User: The target is the flagellar biosynthesis protein FlgN from Clostridiaceae: MLLELKHIMEEEYTVLKKLLEALREQNRYLVRREAFNLDKIVKILEERSKNVALLEMKRRKLTKNRPMREIIEEAKDDNLKKIYEDIVEVLQKMQFQKDTNEALIKHGMIFTHQMLRALNPNVEAKTYNSIGRSR

The starting antibody Fv is: VH: QVQLVQSGAEVKKPGASVKVSCKASGYTFTEEYIHWVRQAPGQGLEWMGYIRPKNDGKSYHQNFKDRVTMTRDTSISTAYMELSRLRSDDTAVYYCARAKEDYFPDSPLDIWGQGTTVTVSS VL: DIVMSQSPSSLSASVGDRVTITCKSSQSVLNLLTGQNYLAWYQQKPGKSPKLLIYWADTRASGVPDRFSGSGSGTDFTLTISSLQPEDFATYYCQQSVSGITFGQGTKLEIK

Modelled complex:
């Protein structure tokens, strides 16, 4: 169980780092208002998020939904603890970057509404995601 | 037994502040989150925010961010919620509740304190 | 904030009845990184603290009888009590935790 668990978590950590990189790219594209690259990066974010979810489902099945901290305390394995701490750290960075990007998207929608009303008050502004051709 | 024991009922006038305590026992206080939730008479549950005792990290709901302060004293395993500039519509039962920390930031509120009634009246 | 809407606001039922309570969210409560719906159900009796029944939409908390079950995904969720017992008359709340925490307005289950 421990060897398989470490493998799953190491793989998860790798995918999480790639997801964080994609979030940082999304930030850059939002700041630069690069519509084509925003559409492209959304697909990458979705793919990497799916990979994380698959690994999380494997981990929870292997651990029978037990909290990781209980497993780490029982195992007394420094490598497992290190992997856990690395995952927690990258998740915190991802949450910060995600919140930053969502704020930029919200400000972009507000700006778009204000611009359209100034040019044509009777036109309903579209959301940034609609303009970016998401979903 | 894991439990959260809160301070007793408070009666306050508008404009005052109240500080509610929440003492944890039966688990390692610094390892889990403490959330605060209130319930006005006959109303539903309203989330106020959380504190992470390990590092004093906190997040407040927008409706309370200008009036609430959440603190903790790890030496006595106690969390505190202080609400300032009280109004009559702050009359409610205030609960602390535990969320177990795991690496994704979602845990259910699995242990609740008994509640602290705060009455704000002229 | 993600708005959580429960239905019905109240209902009357008899011991032994099957009861269904629904909860709808204004946005998906699926966490794309975990593949889990961050939806919980709580039971609250008058004068008492809430008690966790269900988390992750369908996972029963420790010590919760198996007559309580949760189902649903995305935005639509259901709490089912398969055979109502006298101690089940209470108010039930759903809760999302994918973006902050918000609760439904509650469903009061009364004895008929």
């Amino acid at each position: 169980m421990l060897l398989e668990l470490k493998h799953i978590m190491e793989e998860e950590y790798t995918v999480l780092k790639k997801l964080l990189e994609a979030l940082r790219e999304q930030n850059r594209y939002l700041v630069r208002r690069e519509a084509f690259n925003l559409d492209k990066i959304v697909k990458i974010l979705e793919e990497r998020s799916k990979n994380v979810a698959l690994l999380e489902m494997k981990r929870r099945k292997l651990t029978k939904n037990r909290p990781m901290r209980e497993i780490i305390e029982e195992a007394k394995d420094d490598n497992l603890k290190k992997i856990y701490e690395d995952i927690v750290e990258v998740l915190q960075k991802m949450q910060f970057q995600k919140d930053t990007n969502e704020a930029l998207i919200k400000h972009g929608m507000i700006f778009t509404h204000q611009m359209l009303r100034a040019l044509n008050p009777n036109v309903e502004a579209k959301t940034y995601n609609s303009i970016g051709r998401s979903r | 037994q894991v439990q959260l024991v809160q301070s007793g009922a408070e009666v306050k006038k508008p404009g005052a502040s109240v500080k509610v305590s929440c003492k944890a026992s039966g688990y390692t206080f610094t390892e889990e989150y403490i959330h605060w939730v209130r319930q006005a008479p006959g109303q539903g549950l309203e989330w106020m925010g959380y504190i992470r005792p390990k590092n004093d990290g906190k997040s407040y709901h927008q409706n309370f961010k200008d009036r609430v302060t959440m603190t903790r004293d790890t030496s006595i395993s106690t969390a505190y919620m202080e609400l300032s500039r009280l109004r009559s519509d702050d009359t409610a039962v205030y609960y602390c509740a535990r969320a177990k920390e795991d690496y994704f930031p979602d845990s259910p509120l699995d242990i609740w304190g008994q509640g602290t009634t705060v009455t704000v009246s002229s | 904030d993600i708005v959580m809407s429960q239905s019905p606001s109240s209902l009357s039922a008899s011991v032994g009845d099957r009861v269904t309570i629904t909860c709808k969210s204004s946005q998906s409560v699926l966490n794309l990184l975990t593949g889990q719906n961050y939806l919980a159900w709580y039971q609250q009796k008058p004068g008492k603290s809430p008690k966790l029944l269900i988390y992750w939409a369908d996972t029963r908390a420790s010590g919760v009888p198996d007559r309580f079950s949760g189902s649903g995904s995305g935005t639509d969720f259901t709490l089912t009590i398969s055979s109502l017992q006298p101690e089940d008359f209470a108010t039930y709340y759903c809760q999302q935790s994918v973006s902050g925490i918000t609760f439904g307005q509650g469903t009061k289950l009364e004895i008929k």

Where do they meet?

Advisor: On a largely helical surface of FlgN. In CDR-H3, VH Y103 and VH F104 lie against a patch that includes target M68, Y84, I87 and L91. Acidic CDR-H1 residues pair with target R69, while CDR-L1 reaches target S49, V52 and R60. Numbering is sequential along each chain, and residues without a VH or VL label are the target's. All structures and outcomes here are computed predictions of the interface, untested by experiment.

User: What does G to Y at position 57 of VH do?

Advisor: The predicted effect is neutral, so the start remains the current lead. This CDR-H2 glycine has no stable contact, whereas tyrosine rests on Q92. The pose shifts and VH R52 pairs with E85, but VH E101 loses its backbone hydrogen bond to R69 and approaches the similarly charged E85. Gains and losses may cancel.

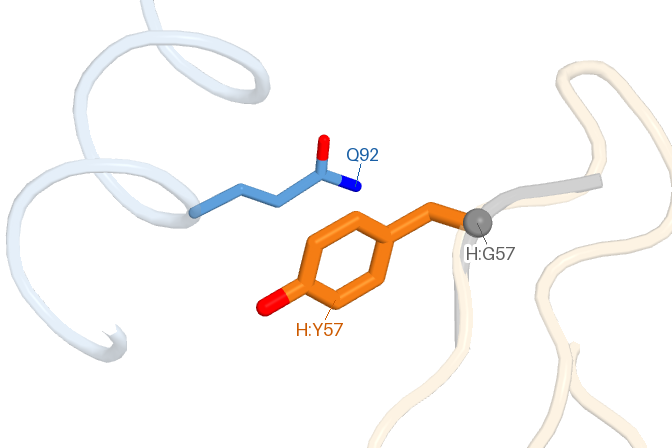
G to Y at VH position 57 beside Q92, with the old residue gray, the new one orange and the target blue. These views use one predicted model apiece and draw its polar contacts as dashes; the description keeps to bonds found in a majority of the models.

User: What about K to V at position 100 and Y to K at position 103 of VH, with L to T at position 32 and L to V at position 33 of VL?

Advisor: The predicted effect is strongly negative. In the current lead, VH K100 pairs with E70, VH Y103 fills its patch, VL L32 grazes S49 and A53, and VL L33 sits against S49, V52 and M94. The variant cannot be placed reliably, and no single replacement can be blamed.

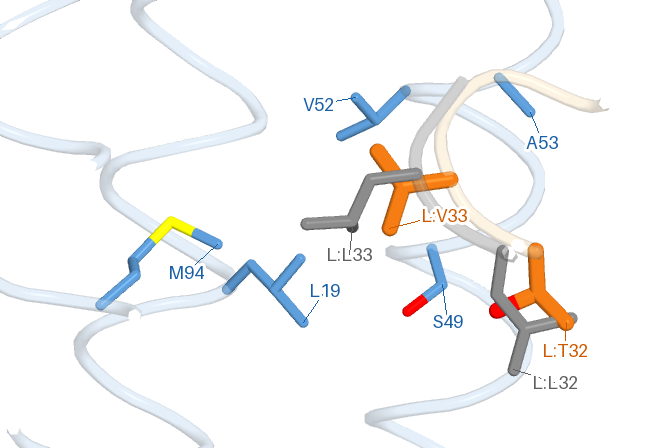
L to V at VL position 33 and L to T at VL position 32, overlaid on the earlier pose near S49, V52 and M94.

User: And L to K at position 33 of VL alone?

Advisor: This too is predicted to be strongly negative. The leucine combines its packing with a backbone hydrogen bond to A53, while lysine yields no dependable pose. A charge probably suits the nonpolar surface of V52 and M94 poorly.

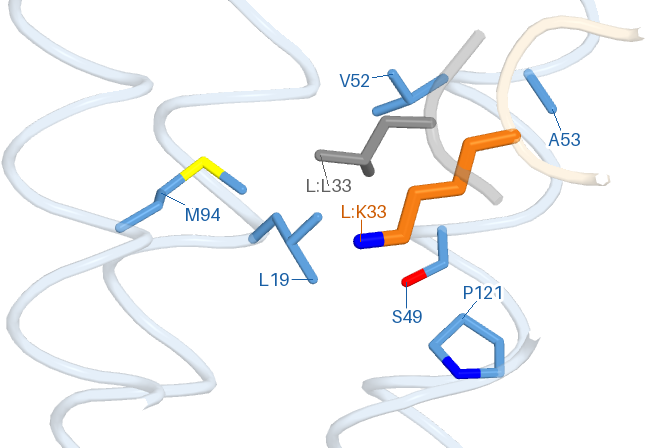
L to K at VL position 33, with L19, S49, V52 and M94.

User: What happens with Q to L at position 36 of VL?

Advisor: The predicted effect is positive, and this becomes the current lead. Glutamine in CDR-L1 only brushes R60, but leucine settles against it in a shifted pose, plausibly using the nonpolar stretch of the arginine side chain.

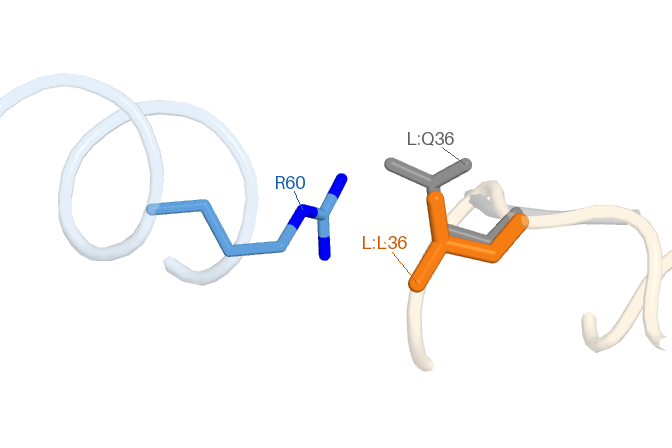
Q to L at VL position 36, beside R60.

User: Suppose a step combines Y to P at position 103 and F to Y at position 104 of VH with L to V at position 32 and L to W at position 36 of VL?

Advisor: It has a large negative predicted effect. VH P103 touches V88, and VH Y104 takes over much of the former tyrosine's site, including a hydrogen bond to E12. VL V32 makes a backbone hydrogen bond to S49, VL W36 hydrogen bonds to E56, and VL L33 leaves S49 and V52 for M94, Q95 and K98. The new contacts apparently fail to compensate for the rearrangement.

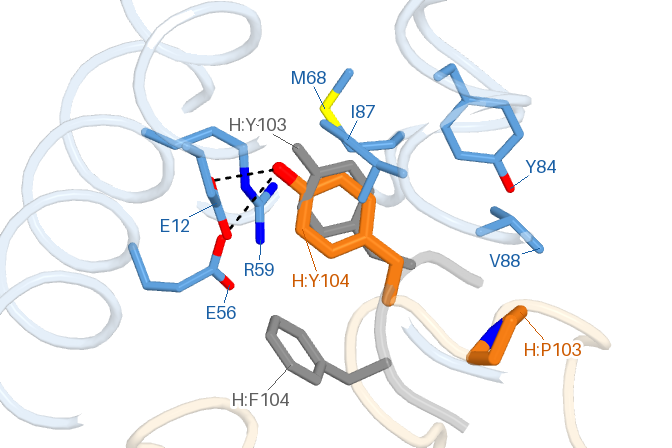
F to Y at VH position 104 and Y to P at VH position 103, with E12, E56, Y84 and V88.

User: How does L to I at position 36 of VL fare?

Advisor: The prediction is strongly negative, so leucine stays. Both side chains lie against R60, and although the pose moves, the contacts do not explain the drop.

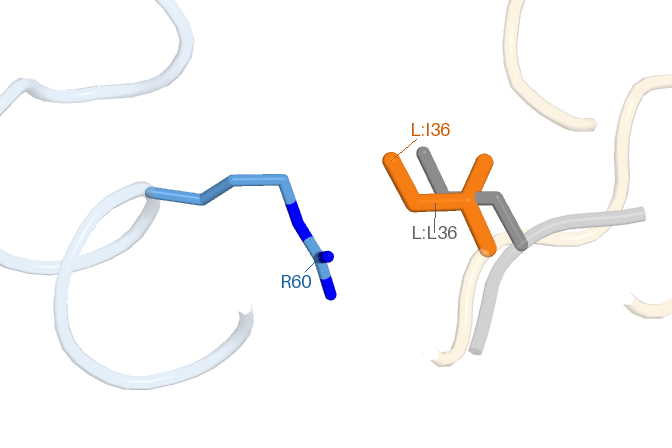
L to I at VL position 36, next to R60.

User: And E to D at position 32 of VH?

Advisor: The predicted effect is negligible, and the current lead stands. The shorter CDR-H1 acid keeps the salt bridge to R69 as the pose adjusts, suggesting that either length serves.

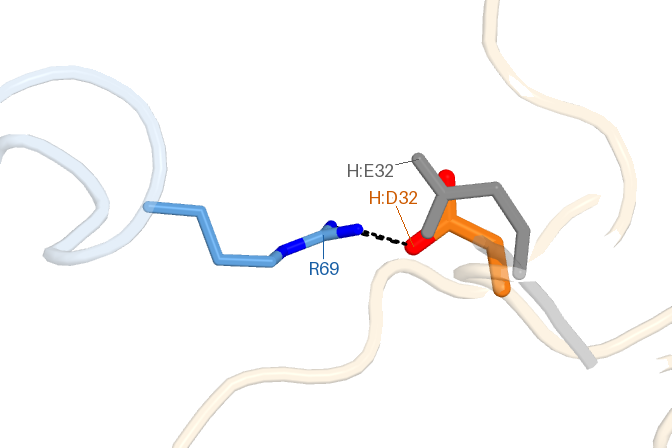
E to D at VH position 32, with R69.

User: What about Y to T at position 103 of VH?

Advisor: A strongly negative effect is predicted. Tyrosine hydrogen bonds to E12 and nestles among M9, E56, R59, M68, Y84 and I87. With threonine, no trustworthy pose emerges. It retains a hydroxyl but probably lacks the reach and surface of the ring.

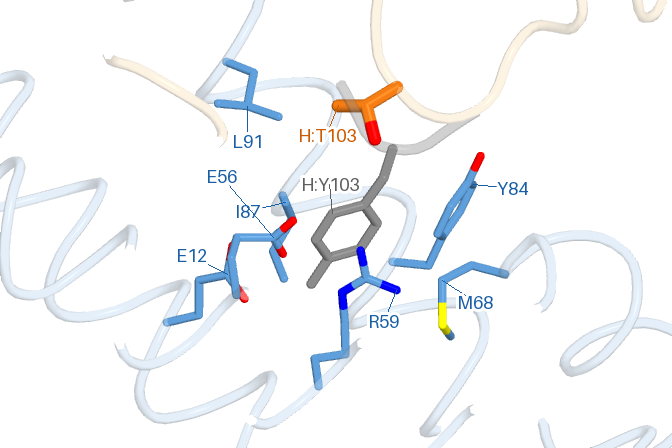
Y to T at VH position 103, overlaid on the earlier pose among E12, M68, Y84 and I87.

User: Does D to N at position 102 of VH matter?

Advisor: Its predicted effect is neutral, so it is not kept. Aspartate leans on P67 and hydrogen bonds to the M68 backbone, while asparagine merely skims R59, M68 and Y84. In the shifted pose VL W56 meets R60, perhaps offsetting the loss.

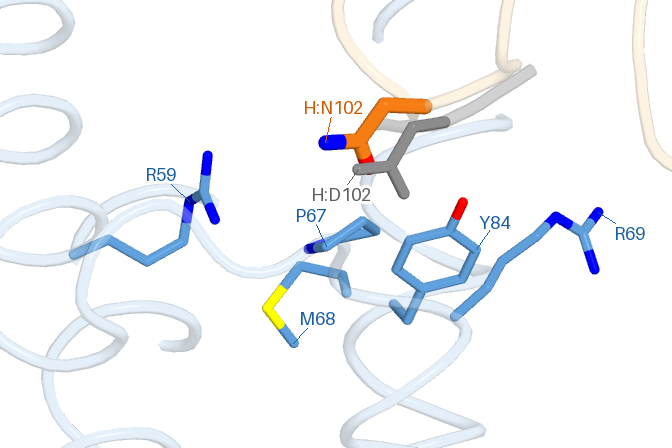
D to N at VH position 102, near R59, P67, M68 and Y84.

User: What of E to D at position 32 and G to Y at position 57 of VH, plus T to H at position 34 and I to Y at position 101 of VL?

Advisor: Together their predicted effect is positive, and all four enter the current lead. VH D32 keeps the R69 salt bridge, VL H34 keeps the backbone hydrogen bond to R60, and VL position 101 in CDR-L3 makes no lasting contact either way. VH Y57 lies across Q92 and F96. As the pose shifts, VH R52 pairs with E89 and touches Q92, VH E101 reaches V88, and VL L33 loses its bond to A53. Broader CDR-H2 contact may help, but this step isolates no replacement.

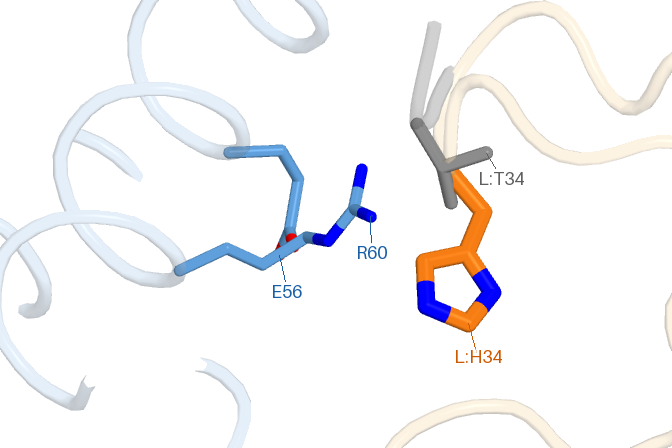
T to H at VL position 34, with E56 and R60.

User: How about D to G at position 32, N to T at position 55 and Y to W at position 57 of VH, with L to I at position 36 of VL?

Advisor: That set is predicted to be strongly negative. VH G32 gives up the R69 salt bridge, and VL I36 loses steady contact with R60. VH T55 and VH W57 touch the same residues as their predecessors. The pose moves, breaking the VH R52 pairing with E89 and the VH E101 backbone bond to R69. Any of these losses could contribute.

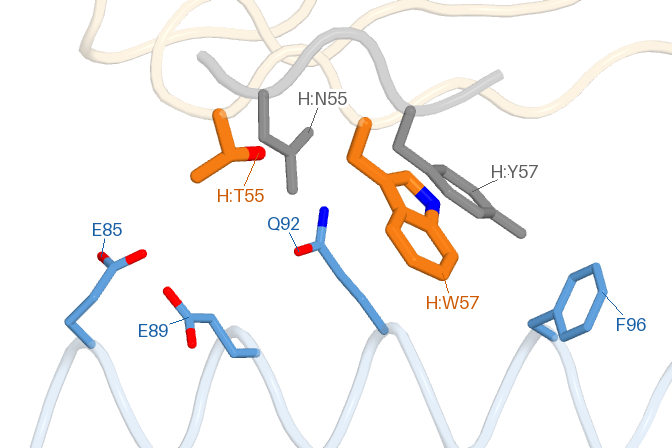
Y to W at VH position 57 and N to T at VH position 55, near E89, Q92 and F96.

User: And L to I at position 36 of VL alone, on the current lead?

Advisor: Here the predicted effect is neutral, and leucine is retained. Isoleucine only grazes R60. The same replacement is costly on the earlier lead, so its effect seems to depend on the surrounding design.

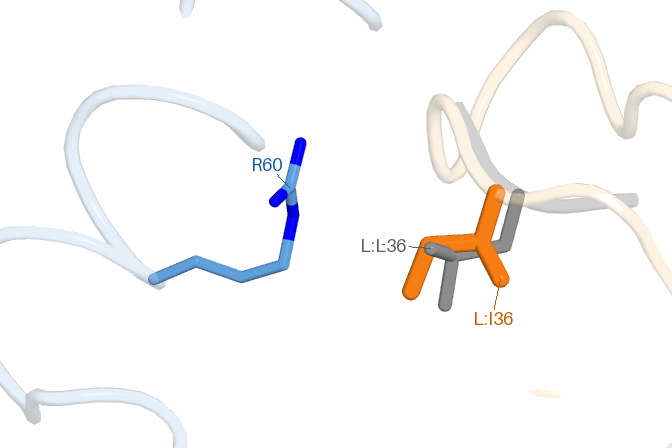
L to I at VL position 36, alongside R60.

User: What does E to L at position 101 of VH do?

Advisor: It has a positive predicted effect and joins the current lead. Both residues make a backbone hydrogen bond to R69 and rest on V88, so the contacts alone do not explain it. Leucine may suit the nonpolar valine better, and it removes a charge that can approach E85.

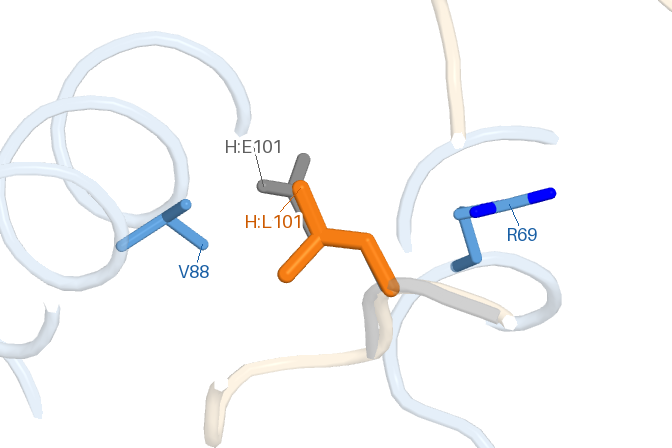
E to L at VH position 101, with R69 and V88.

User: And D to S at position 106 of VH?

Advisor: Essentially no change is predicted, and aspartate stays. Either residue makes only glancing contact with Q95, so this CDR-H3 position appears peripheral.

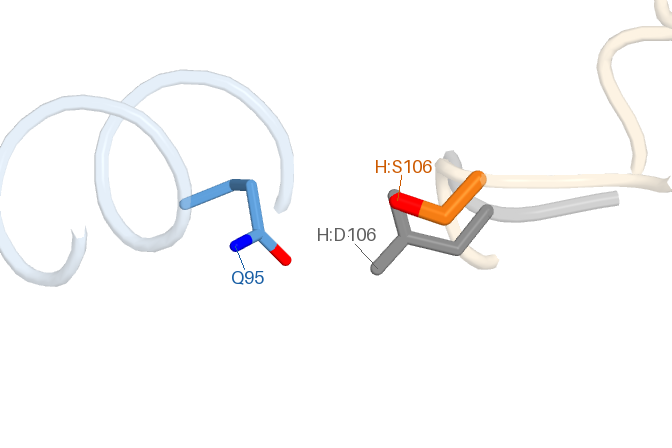
D to S at VH position 106, near Q95.

User: What about E to D at position 31 and L to E at position 101 of VH, with H to T at position 34 and G to M at position 35 of VL?

Advisor: The predicted effect is negative. VH D31 trades the R69 salt bridge for packing and a backbone hydrogen bond, and VH E101 puts an acid near E85. VL T34 keeps the R60 bond, while VL M35 reaches A53. Despite gains such as VH K54 pairing with E85, VH D102 loses contacts with M68 and R69, and VL L33 leaves L19. Charge repulsion plausibly contributes.

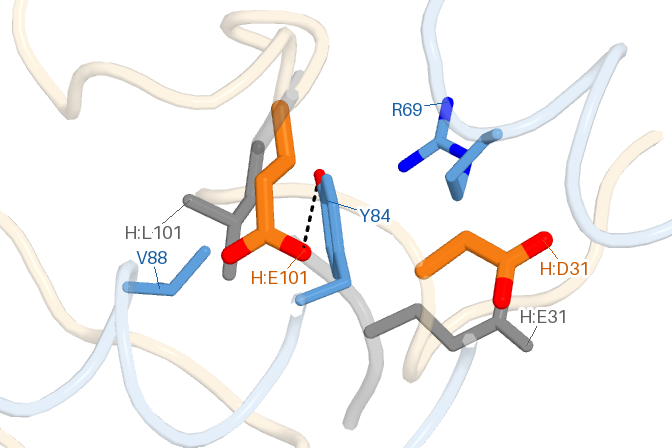
L to E at VH position 101 and E to D at VH position 31, with R69, Y84 and V88.

User: Which design ranks highest overall?

Advisor: The current lead, carrying VH D32, VH Y57, VH L101, VL H34, VL L36 and VL Y101. Its interface is confidently modelled and ranks far above the start: VH: QVQLVQSGAEVKKPGASVKVSCKASGYTFTEDYIHWVRQAPGQGLEWMGYIRPKNDYKSYHQNFKDRVTMTRDTSISTAYMELSRLRSDDTAVYYCARAKLDYFPDSPLDIWGQGTTVTVSS VL: DIVMSQSPSSLSASVGDRVTITCKSSQSVLNLLHGLNYLAWYQQKPGKSPKLLIYWADTRASGVPDRFSGSGSGTDFTLTISSLQPEDFATYYCQQSVSGYTFGQGTKLEIK

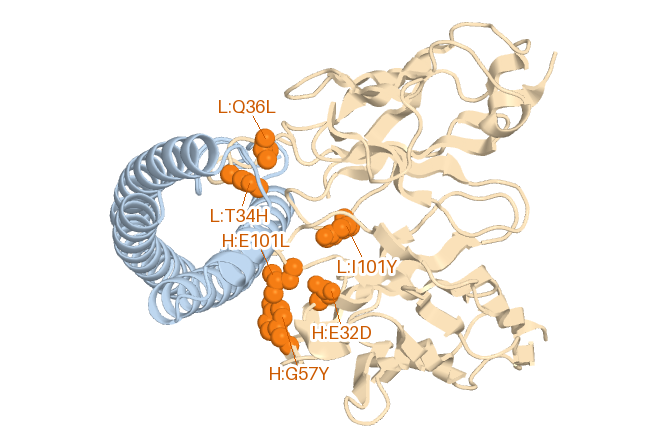
The whole final complex, with FlgN pale blue, the Fv pale orange and side chains that differ from the start as orange spheres.

User: What does this target want from a binder?

Advisor: The predictions favor tyrosine at VH position 103, reaching E12 and the patch around M68, Y84 and I87, with VH F104 against E56 and L91. They favor leucine at VL position 33 by L19 and V52, at VL position 36 against R60, and at VH position 101 on V88. The best model also has acids at VH positions 31 and 32 facing R69, VH R52 paired with E89, and VH Y57 over Q92 and F96, though their individual benefits are unproven. The predictions argue against a small side chain at VH position 103, lysine at VL position 33 and glutamate at VH position 101, while isoleucine at VL position 36 is risky.